Target, a phosphoglycerate mutase from Pseudomonadota: MPAQKILVIRHAEKPEHHVTAGVDESGQPDSKSLTPRGWQRAGALVQFFAPGDHDPPPPLKRPKYLFAAYADPASDDDSKRPRQTIEPLAAHLGPASSIDDSCRKDELQKVIGKAMSADGTVLIAWEHKRIPPLAHLLVPEGEPVPNWPDDRFDMVWIFDWVGGAWHLTQVPQLLLAGDRAEPIV

Starting binder, a 90-residue minibinder: NLILFKLFKGAMGALHRVEDEEKSEAFREEIKKRLKQLGEVFIKVDSSGDEKKIERAMRLAAEFLEAIKNAKTMEEKRKAIREFFRKLLQ

Modelled complex:
Amino acid sequence: MPAQKILVIRHAEKPEHHVTAGVDESGQPDSKSLTPRGWQRAGALVQFFAPGDHDPPPPLKRPKYLFAAYADPASDDDSKRPRQTIEPLAAHLGPASSIDDSCRKDELQKVIGKAMSADGTVLIAWEHKRIPPLAHLLVPEGEPVPNWPDDRFDMVWIFDWVGGAWHLTQVPQLLLAGDRAEPIV
Amino acid sequence: NLILFKLFKGAMGALHRVEDEEKSEAFREEIKKRLKQLGEVFIKVDSSGDEKKIERAMRLAAEFLEAIKNAKTMEEKRKAIREFFRKLLQ
Repeated sequence: MPAQKILVIRHAEKPEHHVTAGVDESGQPDSKSLTPRGWQRAGALVQFFAPGDHDPPPPLKRPKYLFAAYADPASDDDSKRPRQTIEPLAAHLGPASSIDDSCRKDELQKVIGKAMSADGTVLIAWEHKRIPPLAHLLVPEGEPVPNWPDDRFDMVWIFDWVGGAWHLTQVPQLLLAGDRAEPIV
Repeated sequence: NLILFKLFKGAMGALHRVEDEEKSEAFREEIKKRLKQLGEVFIKVDSSGDEKKIERAMRLAAEFLEAIKNAKTMEEKRKAIREFFRKLLQ
């Protein structure tokens, strides 16, 4: 069995209050859903993570377990966007890889506990403010972790079990026009 | 509970390191099973809110980590793993 690998992405593009609207799965405006560009990214992530029946090129790997932050219907802060971002991928992978959205965005210890106990590659779609604290739960104490910028939707943080510890590396998505290759610093 | 999480993360790390060293396919499969069980126990104990259960789990994890640190042979590591889970699942 390969060593544990945990892939983390921010949810795809969200509405800007005066520029673009979010659109739900029924085609209706929804401020808590992905924008059309966000849906384009969600669709592109299918072949990015799971090209046909193959693994993507290293250091990526076809995920087996999918997690998305839970969207509480009663919460003004929660959004459908984490789940929406990986829903097309989950549909492609099949019912054995259904999305686990049982952890709230602030329940970082719980989602990491589940991810570390999985017997395969994990993909986590989350909100960007919570990704650096999530990384600190995995990497050795004192290891620097950058903040995730408000304007980056286009990076993969990869955590690999190497030499008895979790190590963070980054892979740019480069899926849509305007995506940047530079790692988050 | 952050202390419980850190101890269980440490225990998972110790299990992964033993799995990397272990040559027996049967015991490697046992370690994979134990990693899943450890994650399930963490979630159950942490969400229980029961201070006695949490303290017991933390003590058992700390004892396991000490036993693994001091083990000189693979058989001692296997014994420490089996004893840890025997107590944890009581």

The site comprised a helical stretch of the target from Q109 to S117, the helical residues L137 and L138, the strand residues W161 and W166, and the loop residues M1 to Q4, D119 and G164. From helix 1 of the starting binder, F5, K9 and M12 lay against the target's helical residues, while H16 and R17 reached W161 and G164. From helix 2, K32, F42 and I43 met target M1, Q109 and K114, respectively. All structures and effects on binding were computed rather than measured.

Replacing H with M at binder position 16 was expected to leave affinity essentially intact. On helix 1, H16 had rested against target W161, and methionine kept that contact while also reaching Q4. Binder F42 additionally touched target G113, but the added contacts brought no clear benefit and H16 was retained.

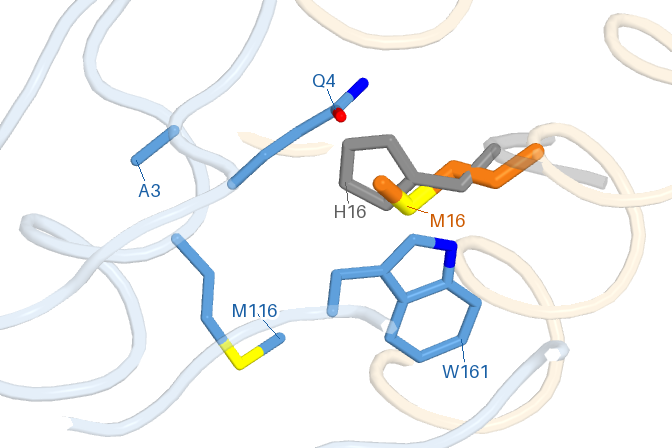
H to M at position 16, with the old side chain in gray, the new one in orange and target A3, Q4, M116 and W161 in blue. Only one of the repeated predictions is pictured each time, with dashes for its possible hydrogen bonds; the text goes by what most predictions agree on, which may be fewer bonds.

The next replacement, G to E at position 13, was predicted to help binding. The helix 1 glycine had only grazed target W161, whereas glutamate packed against it, and binder D20 gained a hydrogen bond to the same tryptophan. Binder F5 lost its contact with target M116, and binder K9 its hydrogen bond to the L137 backbone. Better coverage of W161, perhaps with glutamate's greater helix propensity, apparently outweighed these losses. This design became the running best.

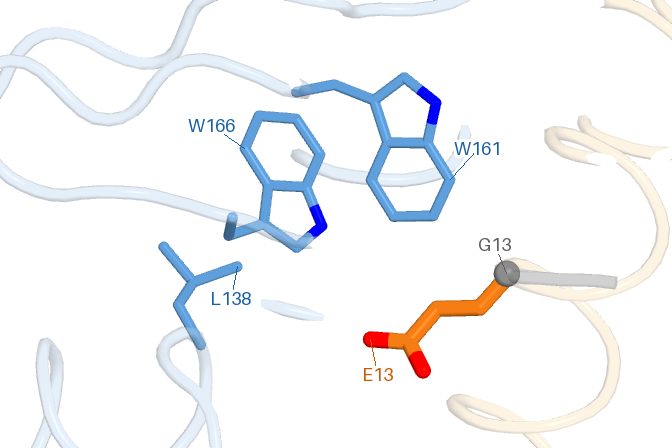
G to E at position 13, with target L138, W161 and W166.

Against the target, the variant with I to D at position 43 was computed to perform on par with the running best. Isoleucine on helix 2 had lain along target K110 and K114, while aspartate scarcely reached K110. The lost packing may have been worth little, or been offset by a negative charge near two lysines. I43 stayed.

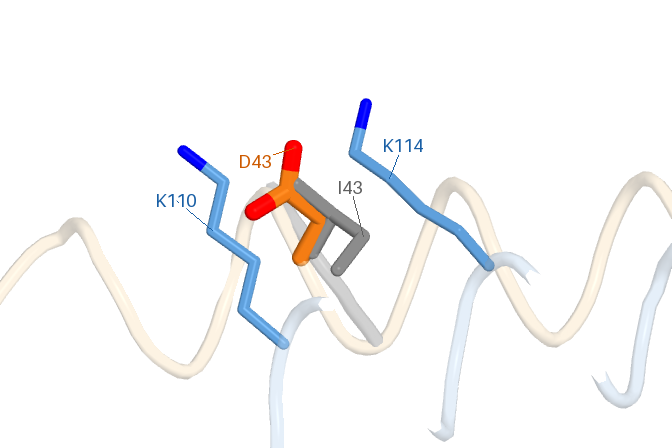
I to D at position 43, with target K110 and K114.

Placed in the running best, F to I at position 5 seemed highly unfavorable to predicted binding. The helix 1 phenylalanine had contacted target Q109, I112 and L137, and with isoleucine no reliable complex was obtained. A shorter, branched side chain probably could not span this largely hydrophobic patch. F5 was kept.

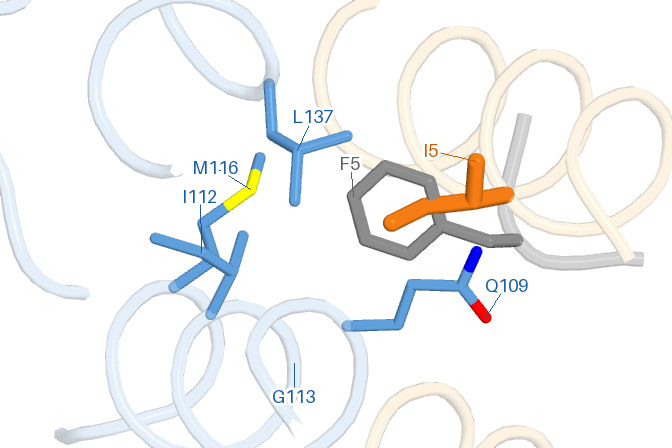
F to I at position 5, with target Q109, I112, G113, M116 and L137.

Replacing K with W at position 9 was expected to lower affinity sharply. From helix 1, lysine had packed against target M116 and L138 and donated a hydrogen bond to the L138 backbone. The variant could not be placed with confidence and was set aside. A rigid indole presumably could not mimic a slender chain with a polar tip.

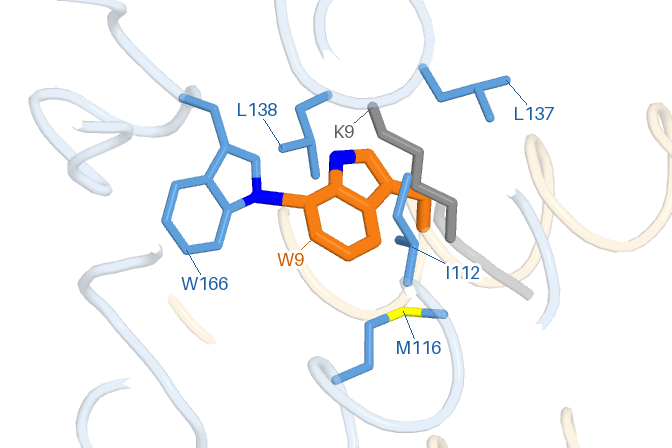
K to W at position 9, with target I112, M116, L137, L138 and W166.

The next design carried M to G at position 12, which was predicted to hurt binding severely. M12 had made a hydrophobic contact with target M116, and without it the binding mode became uncertain. Glycine removed that side chain and may also have loosened helix 1. Methionine remained.

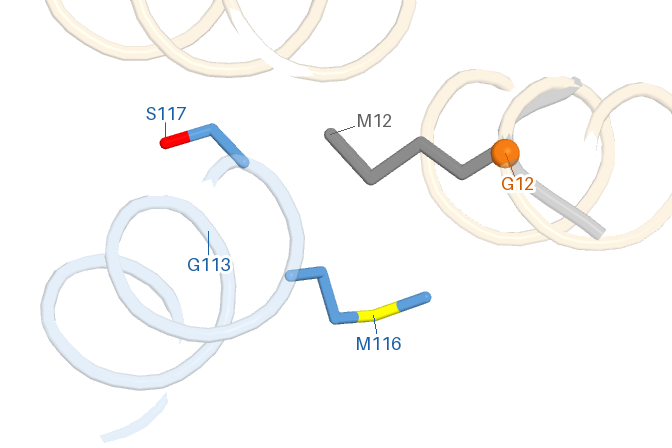
M to G at position 12, with target G113, M116 and S117.

The variant with I to Y at position 43 performed worse than the running best in the predictions and was dropped. Tyrosine touched target K110 and K114 just as isoleucine had, so the contacts did not explain the decline. Since aspartate was tolerated, the ring's bulk was a possible cause.

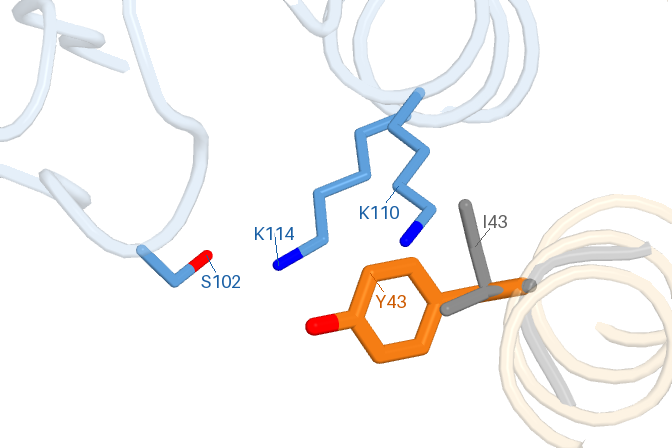
I to Y at position 43, with target S102, K110 and K114.

In the running best, K to V at position 32 appeared strongly favorable to modelled binding. Valine on helix 2 preserved the lysine's contacts with target M1 and P2 and added one with D119. Binder H16 also gained a hydrogen bond to target Q4, and binder R28 a contact with M1. A compact nonpolar side chain plausibly suited the methionine and proline better than a long charged one. The replacement was carried forward with E13.

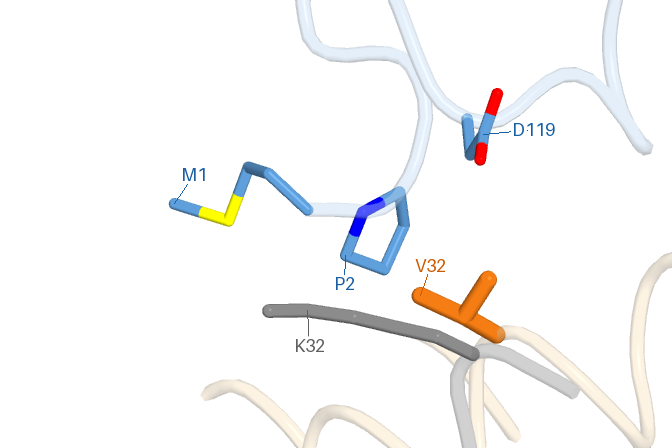
K to V at position 32, with target M1, P2 and D119.

Replacing F with M at position 5 was expected to reduce affinity greatly. Methionine still met target Q109 and I112 but no longer reached L137. Together with the isoleucine result, this suggested that hydrophobicity alone was insufficient and that the breadth of the ring mattered. F5 again stayed.

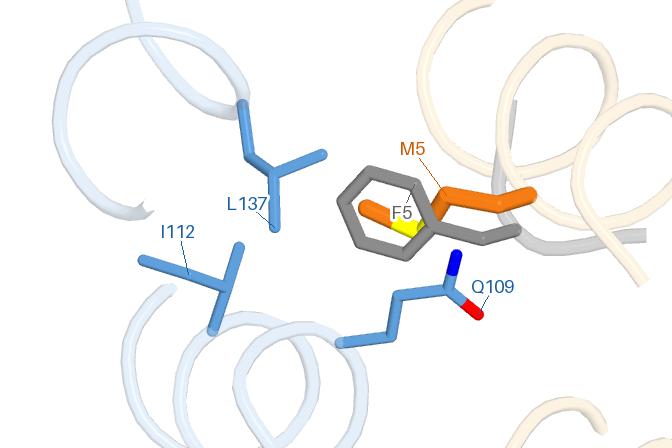
F to M at position 5, with target Q109, I112 and L137.

Next came S to D at position 47, which left predicted binding about unchanged. The helix 2 serine had no persistent partner, whereas aspartate formed a salt bridge with target K110. Such pairs often yield little because both charges give up some hydration, which may have applied here. The replacement was not adopted.

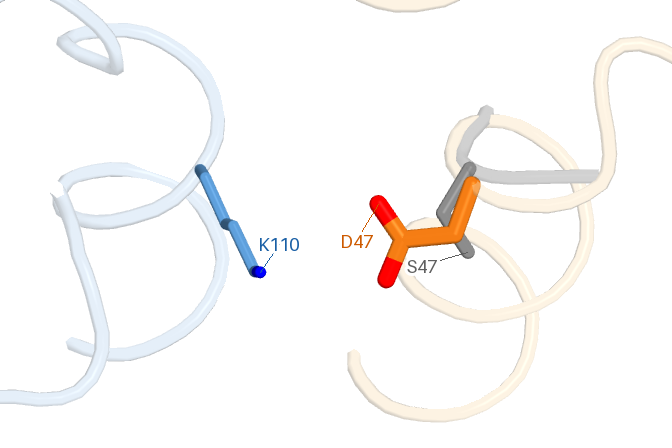
S to D at position 47, with target K110.

Against the target, the variant with F to E at position 42 was computed to fare far worse than the running best. F42 on helix 2 had leaned on target Q109, and the variant gave no dependable bound arrangement. Exchanging a large nonpolar ring for a charge may have disrupted the interface, the binder's own packing or both. F42 was retained.

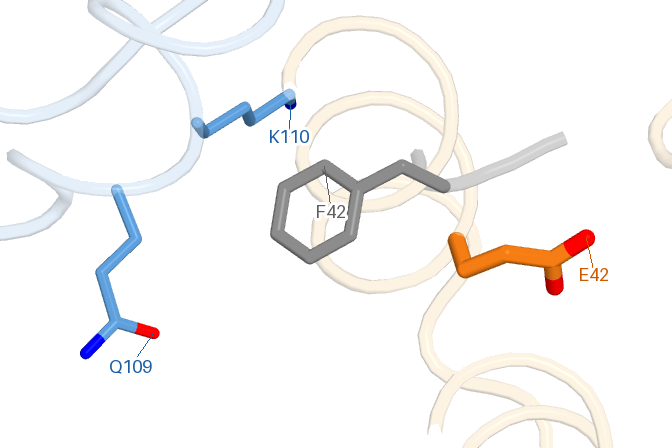
F to E at position 42, with the variant superimposed on the earlier design's pose beside target Q109 and K110.

Introduced into the running best, E to Y at position 19 seemed favorable to predicted binding. Glutamate on helix 1 had only brushed target P2, while tyrosine covered both M1 and P2, and aromatic rings generally pack well against methionine and proline. Binder M12 and E13 gained contacts with target G113 and M116, respectively, and binder H16 a hydrogen bond to W161. Binder R28 lost target M1, and binder V32 lost D119. This design became the running best.

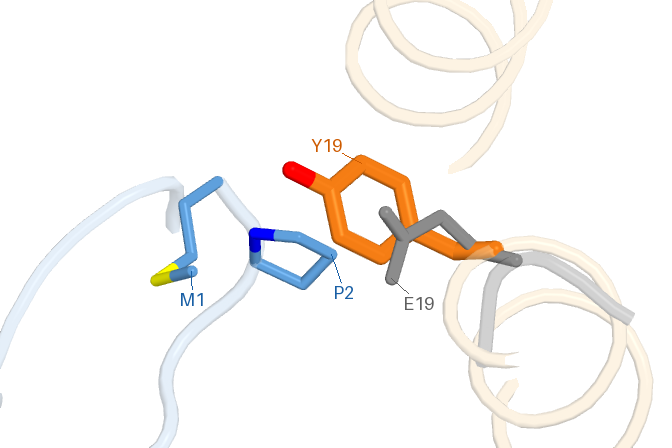
E to Y at position 19, with target M1 and P2.

Replacing Y with W at position 19 was expected to leave affinity much the same. Tryptophan engaged the same target residues, M1 and P2, suggesting that either aromatic side chain covered them adequately. Y19 was kept.

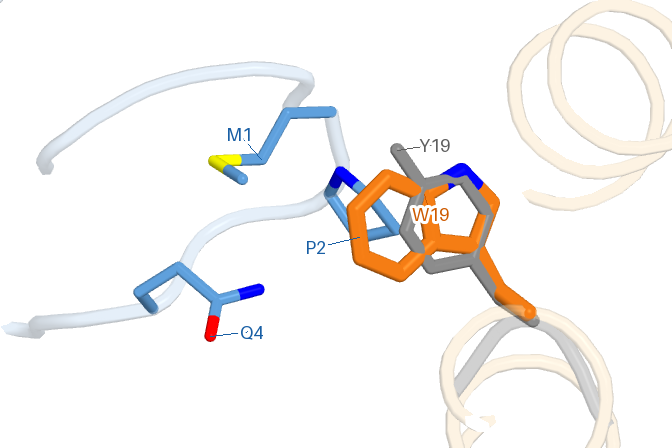
Y to W at position 19, with target M1, P2 and Q4.

The next replacement, L to F at position 35, was predicted to hurt binding. Either residue reached target P2 from helix 2, but with phenylalanine, binder V32 lost P2, binder M12 lost G113 and binder E13 lost M116. The larger ring probably displaced neighboring parts of the interface. L35 remained.

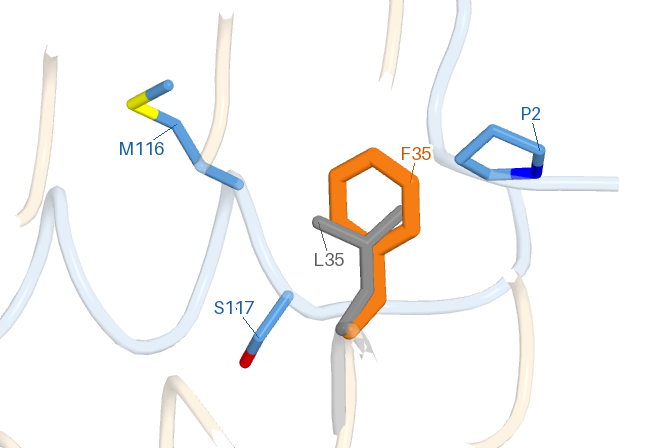
L to F at position 35, with target P2, M116 and S117.

The variant with G to P at position 10 was predicted to perform on par with the running best. Neither residue made lasting contact with the target, although binder K9 regained its hydrogen bond to the backbone of target L137. Proline usually disturbs helices, and the contacts did not explain why helix 1 tolerated it. G10 stayed.

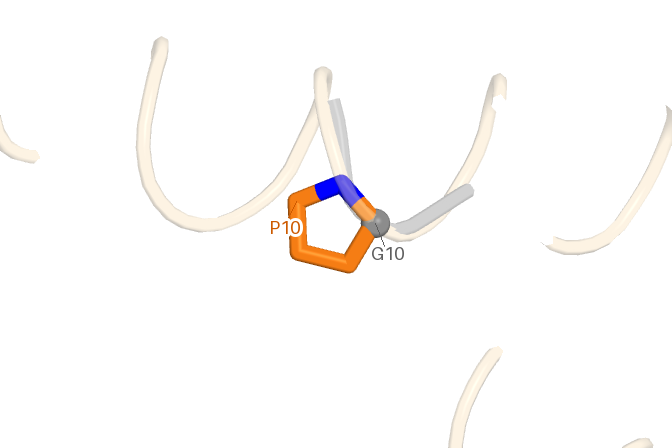
G to P at position 10, with no target residue near enough to be drawn.

The best design overall combined G to E at position 13, E to Y at position 19 and K to V at position 32. It ranked far above the starting binder in predicted binding, and its interface was modelled with confidence.

Its sequence was: NLILFKLFKGAMEALHRVYDEEKSEAFREEIVKRLKQLGEVFIKVDSSGDEKKIERAMRLAAEFLEAIKNAKTMEEKRKAIREFFRKLLQ

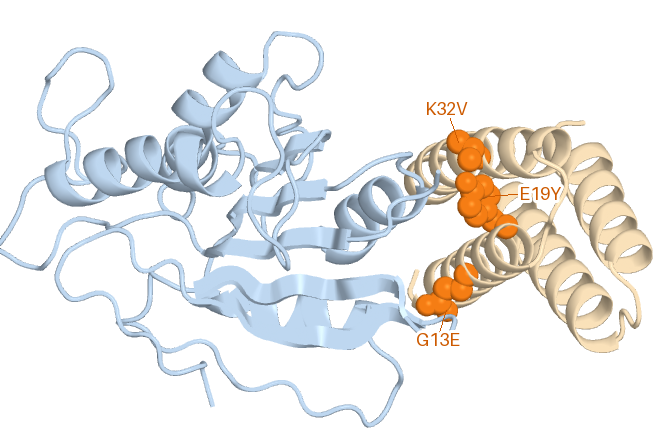
The whole final complex, with the target in pale blue, the binder in pale orange and side chains that differ from the start as orange spheres.

The predictions favored a binder that held the target's helical patch with four residues: phenylalanine at position 5 against Q109, I112 and L137, lysine at 9 against M116 and L138, methionine at 12 against G113 and M116, and phenylalanine at 42 against Q109 and G113. Around target W161, they favored glutamate over glycine at binder position 13, accompanied by H16, R17 and D20. At target M1 and P2, they favored a compact nonpolar residue at binder position 32 and an aromatic one, tyrosine or tryptophan, at 19. Acidic residues at binder positions 43 or 47, near target K110, offered no clear predicted gain. The changes to avoid, on these predictions, were bulky rings at positions 9, 35 and 43, nonaromatic substitutes at 5, removal of the side chain at 12 and a negative charge at 42.